Side-chain replacements in a minibinder against a cytochrome b5 heme-binding domain-containing protein

The target was a cytochrome b5 heme-binding domain-containing protein from Spermatophyta.

Target sequence: MSGEDEEDETYAEETEEDETKKDEQAEQPAEEPLPDKEMTLEELKEFDGSDPSKPIYLAIKGRVYDVTVGKDFYEPGGPYHLFAGKDCSRALAKVSKIESDIVGNLDGLDERALGVLGEWEKRYKARYPLVARLV

Starting minibinder sequence: MEEIMRKIQAILLRGIIFGEDKYFKELLEILKKLSKKKKREVVSKLEEFLEENGREKAYKRMKKQKNGKELIKFFEEVKKSQ

Modelled complex:
Amino acid sequence: MSGEDEEDETYAEETEEDETKKDEQAEQPAEEPLPDKEMTLEELKEFDGSDPSKPIYLAIKGRVYDVTVGKDFYEPGGPYHLFAGKDCSRALAKVSKIESDIVGNLDGLDERALGVLGEWEKRYKARYPLVARLV
Amino acid sequence: MEEIMRKIQAILLRGIIFGEDKYFKELLEILKKLSKKKKREVVSKLEEFLEENGREKAYKRMKKQKNGKELIKFFEEVKKSQ
């Protein structure tokens, strides 16, 4: 195809795990450089959408993303509000909304669940600004 | 089945959350390859998944996309087939 894949255009045709095509050729900023800012889980909870004057954050695999542009899903009353202000790594890997899965611990997950999480991570990196490292 | 459903549910949810038609297209390709019996089972589980994840908002997003609309039609056809 005349897609303009650059070096990792093979991701445009990842088919076995249903990995998404990459998103880079569109030259959309996939993500900002990793910031120096650190954030604890306690600090992260303040960005759960309860205060509309603040952004909405969530964390995946040690990285905090600003998901405010996705607020339809993450604001109070949205179907994914329970992820707002939280580390969603395990829940995304399991495709789960069970509260005990809304944690960063990935112990016991098999390779397929971790692959699902990797696909989520790719999309969050491509769509949402990276604002902090989770500590 | 659970592992396959996790993958399929994640694809569907990514299409809905990120508003990108390529995920609906990918899901359609996967679903069309399933046997008639598995199509019914998988569609039933996807419909349950959508109920748990905000069906109305999800369908609004899917209806904005060509393959999202086709996916909705596919669900309806599978449910009506007897």
């Amino acid at each position: 195809m005349s897609g303009e894949d650059e070096e990792d255009e093979t991701y445009a045709e990842e088919t076995e795990e249903d990995e998404t095509k990459k998103d880079e050729q569109a030259e959309q900023p996939a993500e900002e450089p990793l910031p120096d800012k650190e954030m604890t889980l306690e600090e992260l909870k303040e960005f759960d959408g309860s205060d509309p004057s603040k952004p909405i954050y969530l964390a995946i695999k040690g990285r905090v993303y600003d998901v405010t542009v996705g607020k339809d899903f993450y604001e109070p009353g949205g179907p994914y509000h329970l992820f707002a202000g939280k580390d969603c790594s395990r829940a995304l890997a399991k495709v789960s909304k069970i509260e005990s899965d809304i944690v960063g611990n990935l112990d016991g997950l098999d390779e397929r669940a971790l692959g699902v999480l990797g696909e989520w991570e790719k999309r969050y990196k491509a769509r949402y600004p990276l604002v902090a490292r989770l500590v | 089945m659970e592992e396959i459903m996790r993958k399929i549910q994640a694809i569907l949810l990514r299409g809905i959350i990120f508003g990108e038609d390529k995920y609906f297209k990918e899901l359609l390709e996967i679903l069309k390859k399933l046997s008639k019996k598995k199509k019914r089972e998988v569609v039933s589980k996807l419909e349950e998944f959508l109920e748990e994840n905000g069906r109305e908002k999800a369908y609004k997003r899917m209806k904005k996309q060509k393959n999202g609309k086709e996916l909705i039609k596919f669900f309806e056809e599978v449910k009506k087939s007897q």

All structures and binding outcomes described here were predicted by computation rather than measured.

Once R14->F and I17->A were made in the starting binder, the predicted interaction was undermined. Both original residues had rested against the target's W120, and I17 also against its F73. The variant could not be placed reliably, perhaps because alanine was too short to cover these rings.

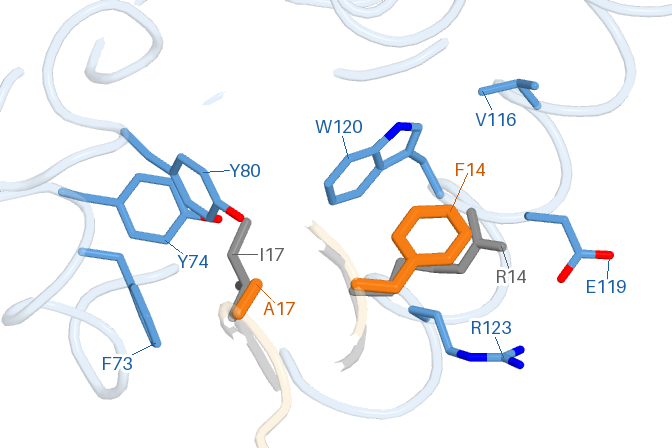
R14->F and I17->A near target F73 and W120, with old side chains gray, new ones orange and target residues blue. Each close-up shows one of several predicted models, with close polar atoms joined by dashes; the text follows the consensus of the predictions, so the two can differ.

After E3->D, A10->F and G54->A, the binder was predicted to bind more loosely, with no dependable pose. E3 had formed a salt bridge with target R112, A10 had lain against target W120, and G54 had grazed target P79. Phenylalanine may have been too bulky for the space alanine occupied.

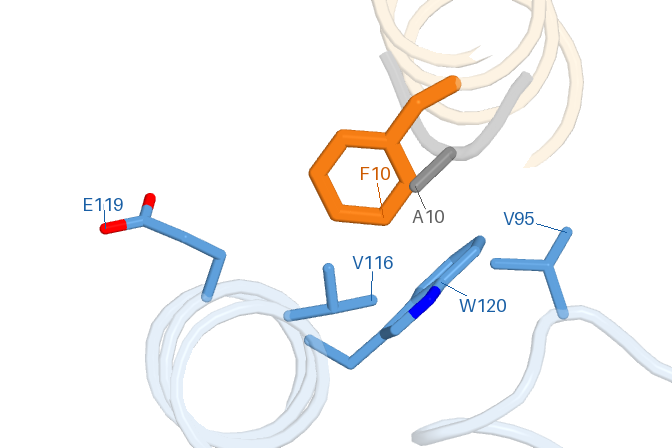
A10->F beside target V95, V116 and W120.

As a result of I17->L, F18->L and N53->D, predicted affinity was lost and the pose became uncertain. F18, on the binder's first helix, had nestled among target W120, R123, Y124, R127 and Y128, while N53 had hydrogen-bonded to target Y80. Removing the ring or placing a charge beside Y80 could each have been costly.

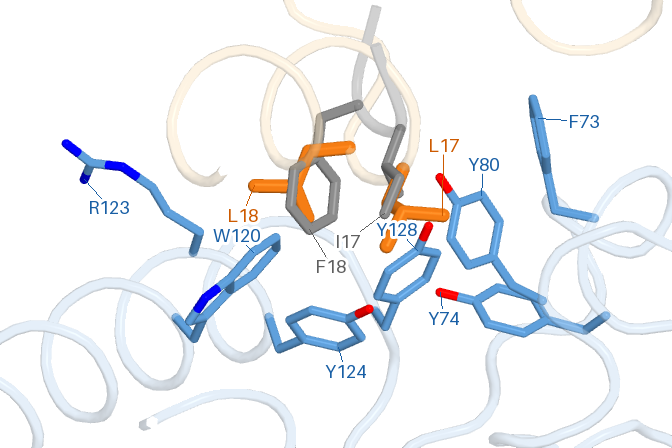
F18->L and I17->L among target F73, W120, Y124 and Y128.

Computed against the starting design, K7->W with I17->G was strongly negative for binding and gave no reliable complex. K7 had lacked a steady partner, so the likelier cause was glycine, which removed the side chain meeting target F73 and W120 and tends to destabilize helices.

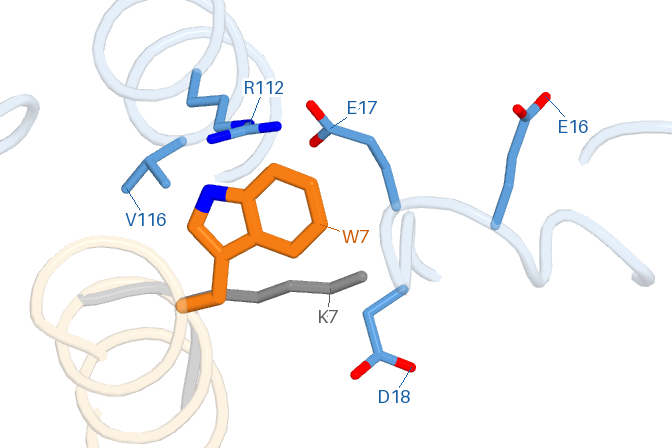
K7->W, laid onto the earlier design's pose, near target R112 and V116.

The design with A10->L, L13->K and F18->W was a large predicted regression, and its placement was unresolved. All three original residues had touched target W120, and L13 also target Y80. Lysine probably suited this aromatic surface poorly, and the two enlarged side chains may have crowded it.

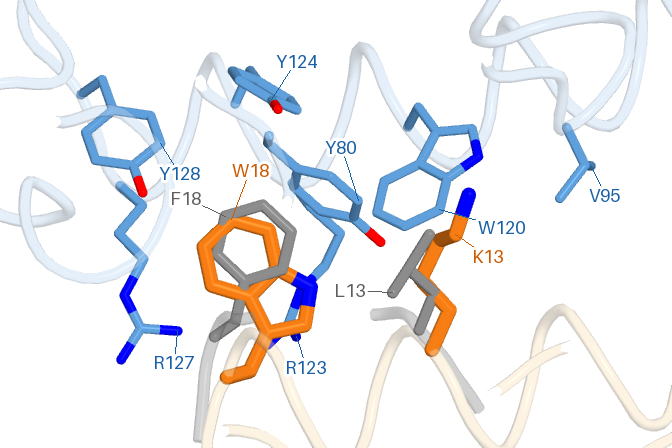
F18->W and L13->K near target Y80, W120 and Y124.

Once R14->M and I17->L were made, the modelled interaction was strengthened. M14 kept the contact with target W120 and added its neighbour E119, while L17 met target F73 and W120 as isoleucine had. A flexible, uncharged methionine may have fitted the tryptophan better, although the two replacements were not separated. This became the best design so far, and both were carried forward.

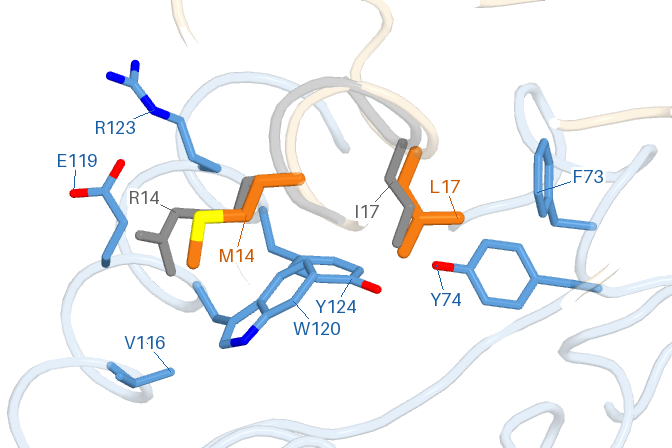
I17->L and R14->M against target F73, E119 and W120.

After L13->I and L34->R, the binder was expected to bind more loosely than the best design so far. I13 still touched target Y80 and W120, and loop position 34 had no steady partner before or after, so the contacts did not explain the decline.

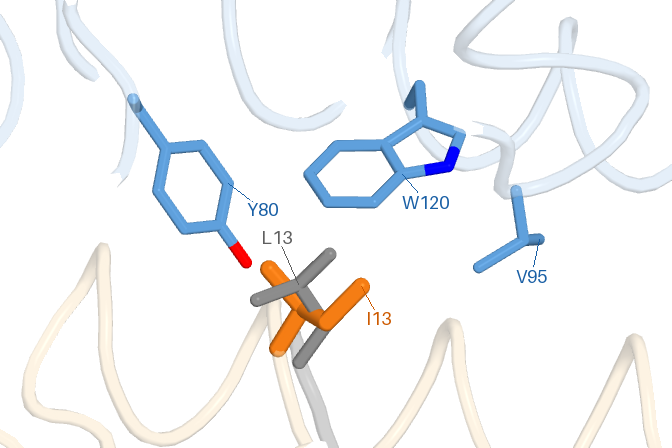
L13->I beside target Y80, V95 and W120.

As a result of K33->R and L34->A, predicted affinity was neither clearly gained nor lost. These positions, where the binder's second helix ran into a loop, made no lasting contact with the target in either form. Neither replacement was kept.

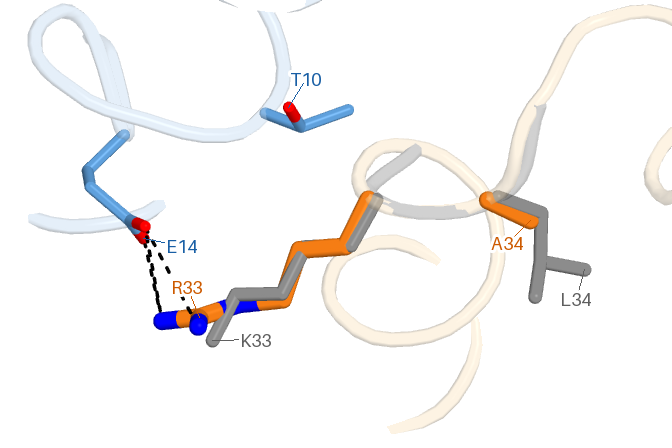
K33->R and L34->A, with the old binder laid onto the new pose, near target T10 and E14.

The computed outcome of I11->V, F18->L and K22->H was negative for binding. L18 still reached target R123, R127 and Y128 but lost W120, Y124 and the backbone hydrogen bond to R127. This probably outweighed any relief from removing K22's positive charge near target R123. Position 11 had no steady contact either way.

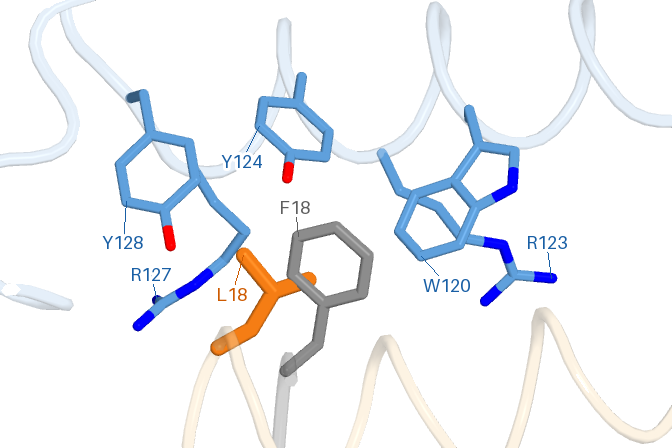
F18->L among target W120, R123, Y124, R127 and Y128.

The design carrying R6->V, K7->E and V42->I was a predicted regression from the best design so far. R6 had lain along target K94 and V95 and formed a salt bridge with target D110, whereas the short valine reached only V95. A new salt bridge from E7 to target R112 apparently did not compensate, and position 42 stayed out of contact.

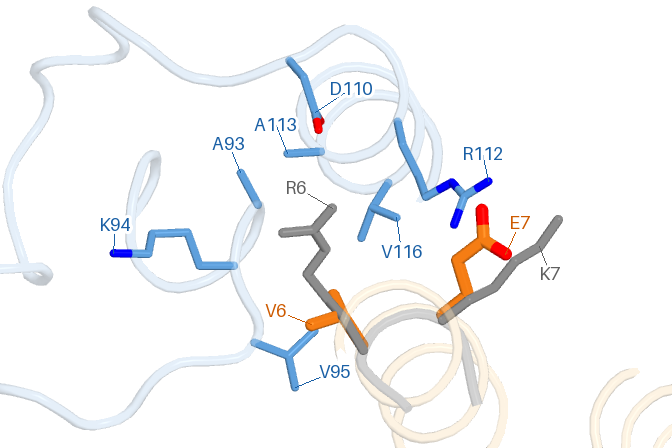
R6->V and K7->E near target K94, V95, D110 and R112.

Once L13->A and K57->D were made, the predicted interaction was severely undermined, leaving no trustworthy pose. Alanine shortened a side chain that had met target Y80 and W120. K57, on the fourth helix, had touched target D72, F73 and P79, and aspartate there may have been repelled by D72.

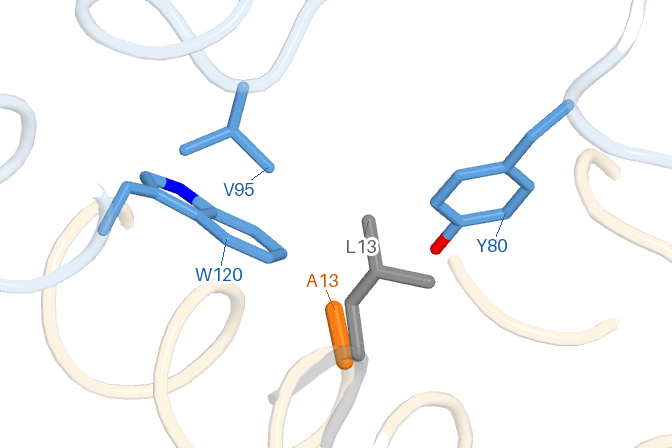
L13->A beside target Y80, V95 and W120.

After K7->L and M14->E, the binder was predicted to bind far more loosely and could not be positioned with confidence. K7 had only brushed target R112, but M14 had rested on target E119 and W120. A negative charge beside E119 was therefore the more plausible cause.

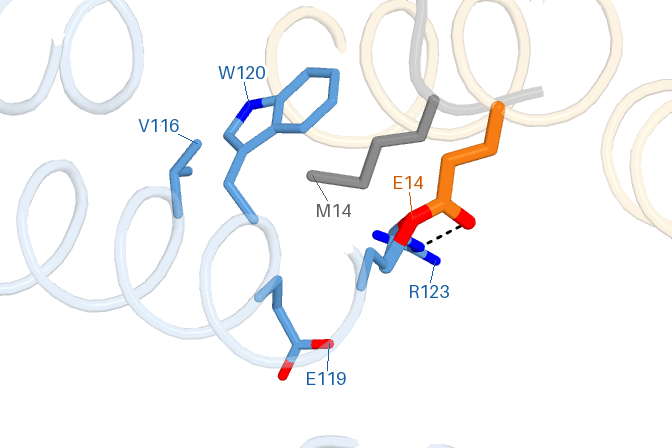
M14->E near target E119 and W120.

As a result of F18->I, Y23->H and K57->F, computed affinity fell. I18 lost target W120 and the backbone hydrogen bond to target R127, H23 preserved tyrosine's hydrogen bond to target R123, and F57 kept target F73 and P79 but not D72. Elsewhere, L17 gained a backbone hydrogen bond to target Y128, while R6 and E52 lost contacts with target K94, V95 and K97. The missing ring at position 18 was again a possible cause.

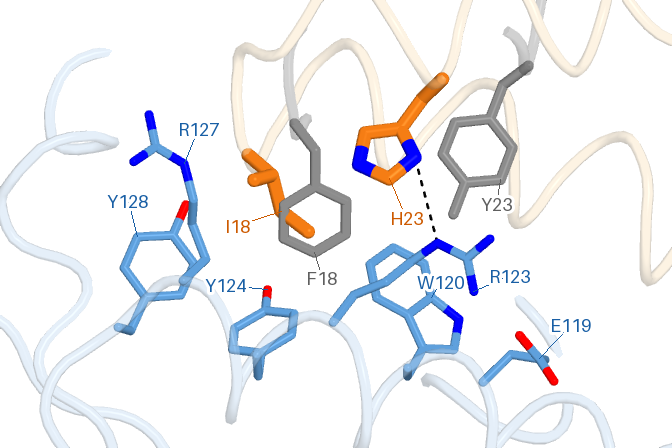
F18->I and Y23->H near target W120, R123 and R127.

Computed against the best design so far, E20->D, K33->H and N53->W were strongly positive for binding. N53, on the third helix, had engaged only target Y80. Tryptophan gave up that hydrogen bond but spread across target Y80, F83, V95, S96 and K97, and this broad, partly hydrophobic contact probably contributed. The salt bridge from loop position 20 also moved from target R127 to R123, while position 33 remained unengaged. All three replacements were carried forward.

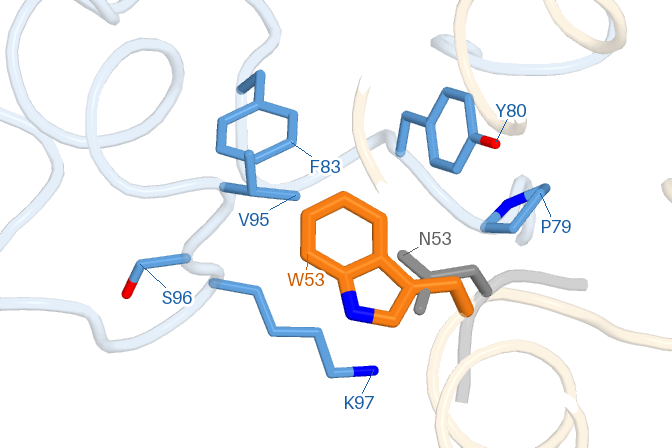
N53->W against target Y80, F83, V95, S96 and K97.

The design with L17->M and K57->F was a predicted improvement. L17 had by then touched target F73, Y74, Y80 and Y124, whereas M17 met target F73, Y80 and W120. F57 added target F73 to lysine's contacts with D72 and P79, although binder I16 lost its own contact with F73. Flexible methionine and a nonpolar residue 57 may both have suited these rings, and both were retained.

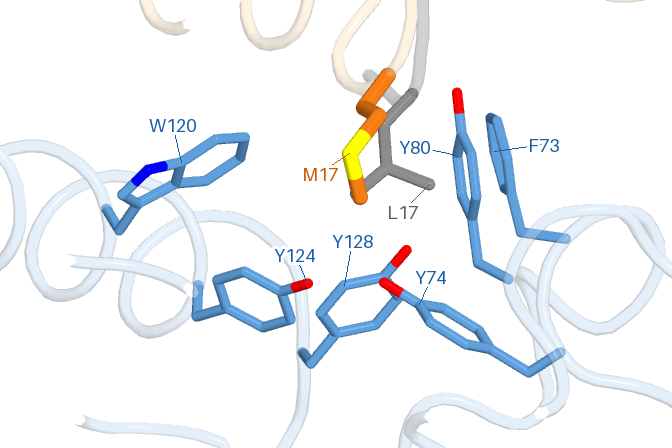
L17->M among target F73, Y74, Y80, W120 and Y124.

Once E3->W, Q9->K and F57->L were made, the modelled interaction was strengthened. Each position kept its target partners: W3 lay on R112, K9 grazed V95, and L57 met D72, F73 and P79. Nearby, R6 regained target V95, I16 regained target F73, and R61 formed a salt bridge with target D72. The smaller leucine may have let its neighbours settle, though its effect was not isolated. All three replacements were kept.

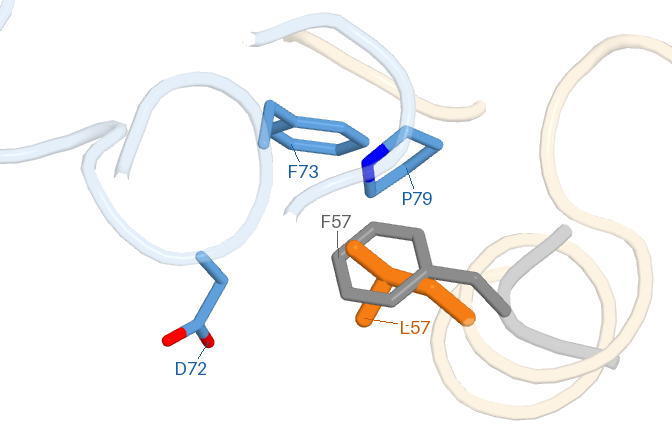
F57->L beside target D72, F73 and P79.

After M17->L, W53->N and Q65->K, the binder was expected to bind more loosely. L17 kept methionine's partners, and position 65 had none. N53 hydrogen-bonded to target Y80 and K97 but no longer covered target F83, V95 or S96, and R61 lost its salt bridge to target D72. This suggested that broad packing at position 53 was worth more than hydrogen bonds.

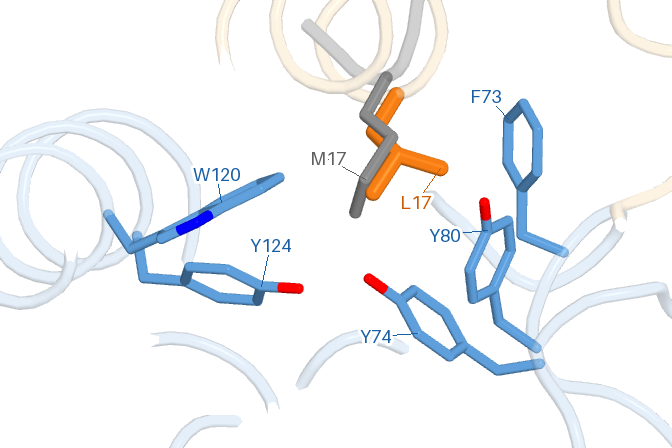
M17->L among target F73, Y80 and W120.

As a result of M14->V and E52->Q, much predicted affinity was lost. V14 stayed on target W120 but exchanged target E119 for R123, and Q52 kept the backbone hydrogen bond to target K97. These modest shifts did not explain so large a decline, although valine's low helix propensity or the loss of negative charge near K97 may have mattered.

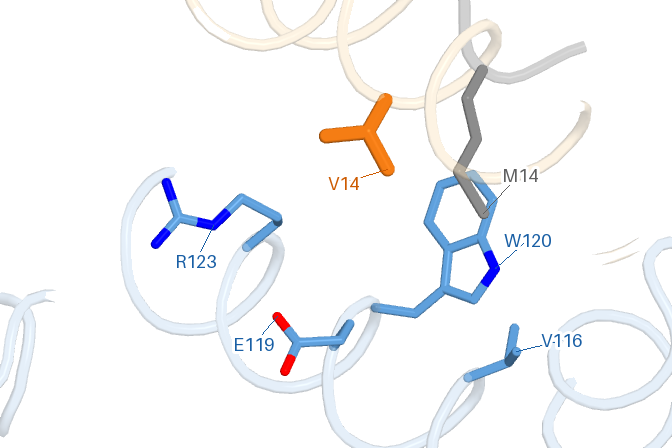
M14->V near target E119, W120 and R123.

The best design overall combined E3->W, Q9->K, R14->M, I17->M, E20->D, K33->H, N53->W and K57->L. Its interface was modelled with confidence, and it was predicted to bind far better than the starting design.

Final sequence: MEWIMRKIKAILLMGIMFGDDKYFKELLEILKHLSKKKKREVVSKLEEFLEEWGRELAYKRMKKQKNGKELIKFFEEVKKSQ

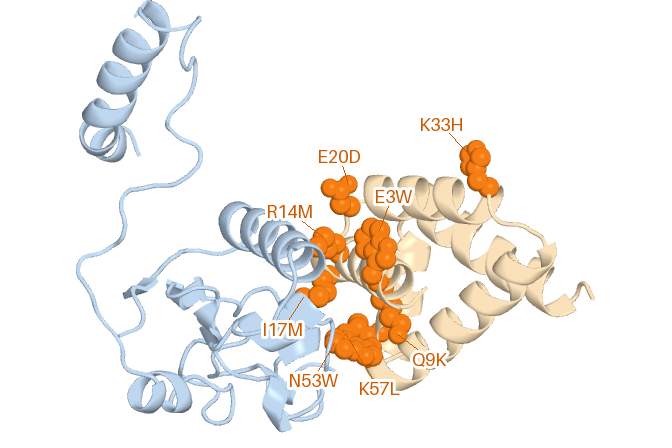
The whole final complex, with the target pale blue, the binder pale orange and side chains that differ from the start as orange spheres.

The predictions favored a binder that covered the target's aromatic surface of F73, Y80, W120 and Y124 with sizeable nonpolar side chains. On the binder's first helix this meant leucine at 13, flexible methionines at 14 and 17, and phenylalanine at 18. Beyond it, they favored a large aromatic at 53, spanning target Y80, F83 and V95, and leucine at 57 against target F73 and P79. Polar residues lined the rim, with R6 along target K94 and V95, Y23 on target R123, E52 beside target K97 and R61 paired with target D72.

The predictions disfavored designs with alanine or glycine at binder position 17, alanine, isoleucine or lysine at 13, valine at 6 or 14, acidic residues at 14, 53 or 57, bulky residues at 10, or any tested substitute for F18. Because replacements always came in groups, each of these preferences remained an inference.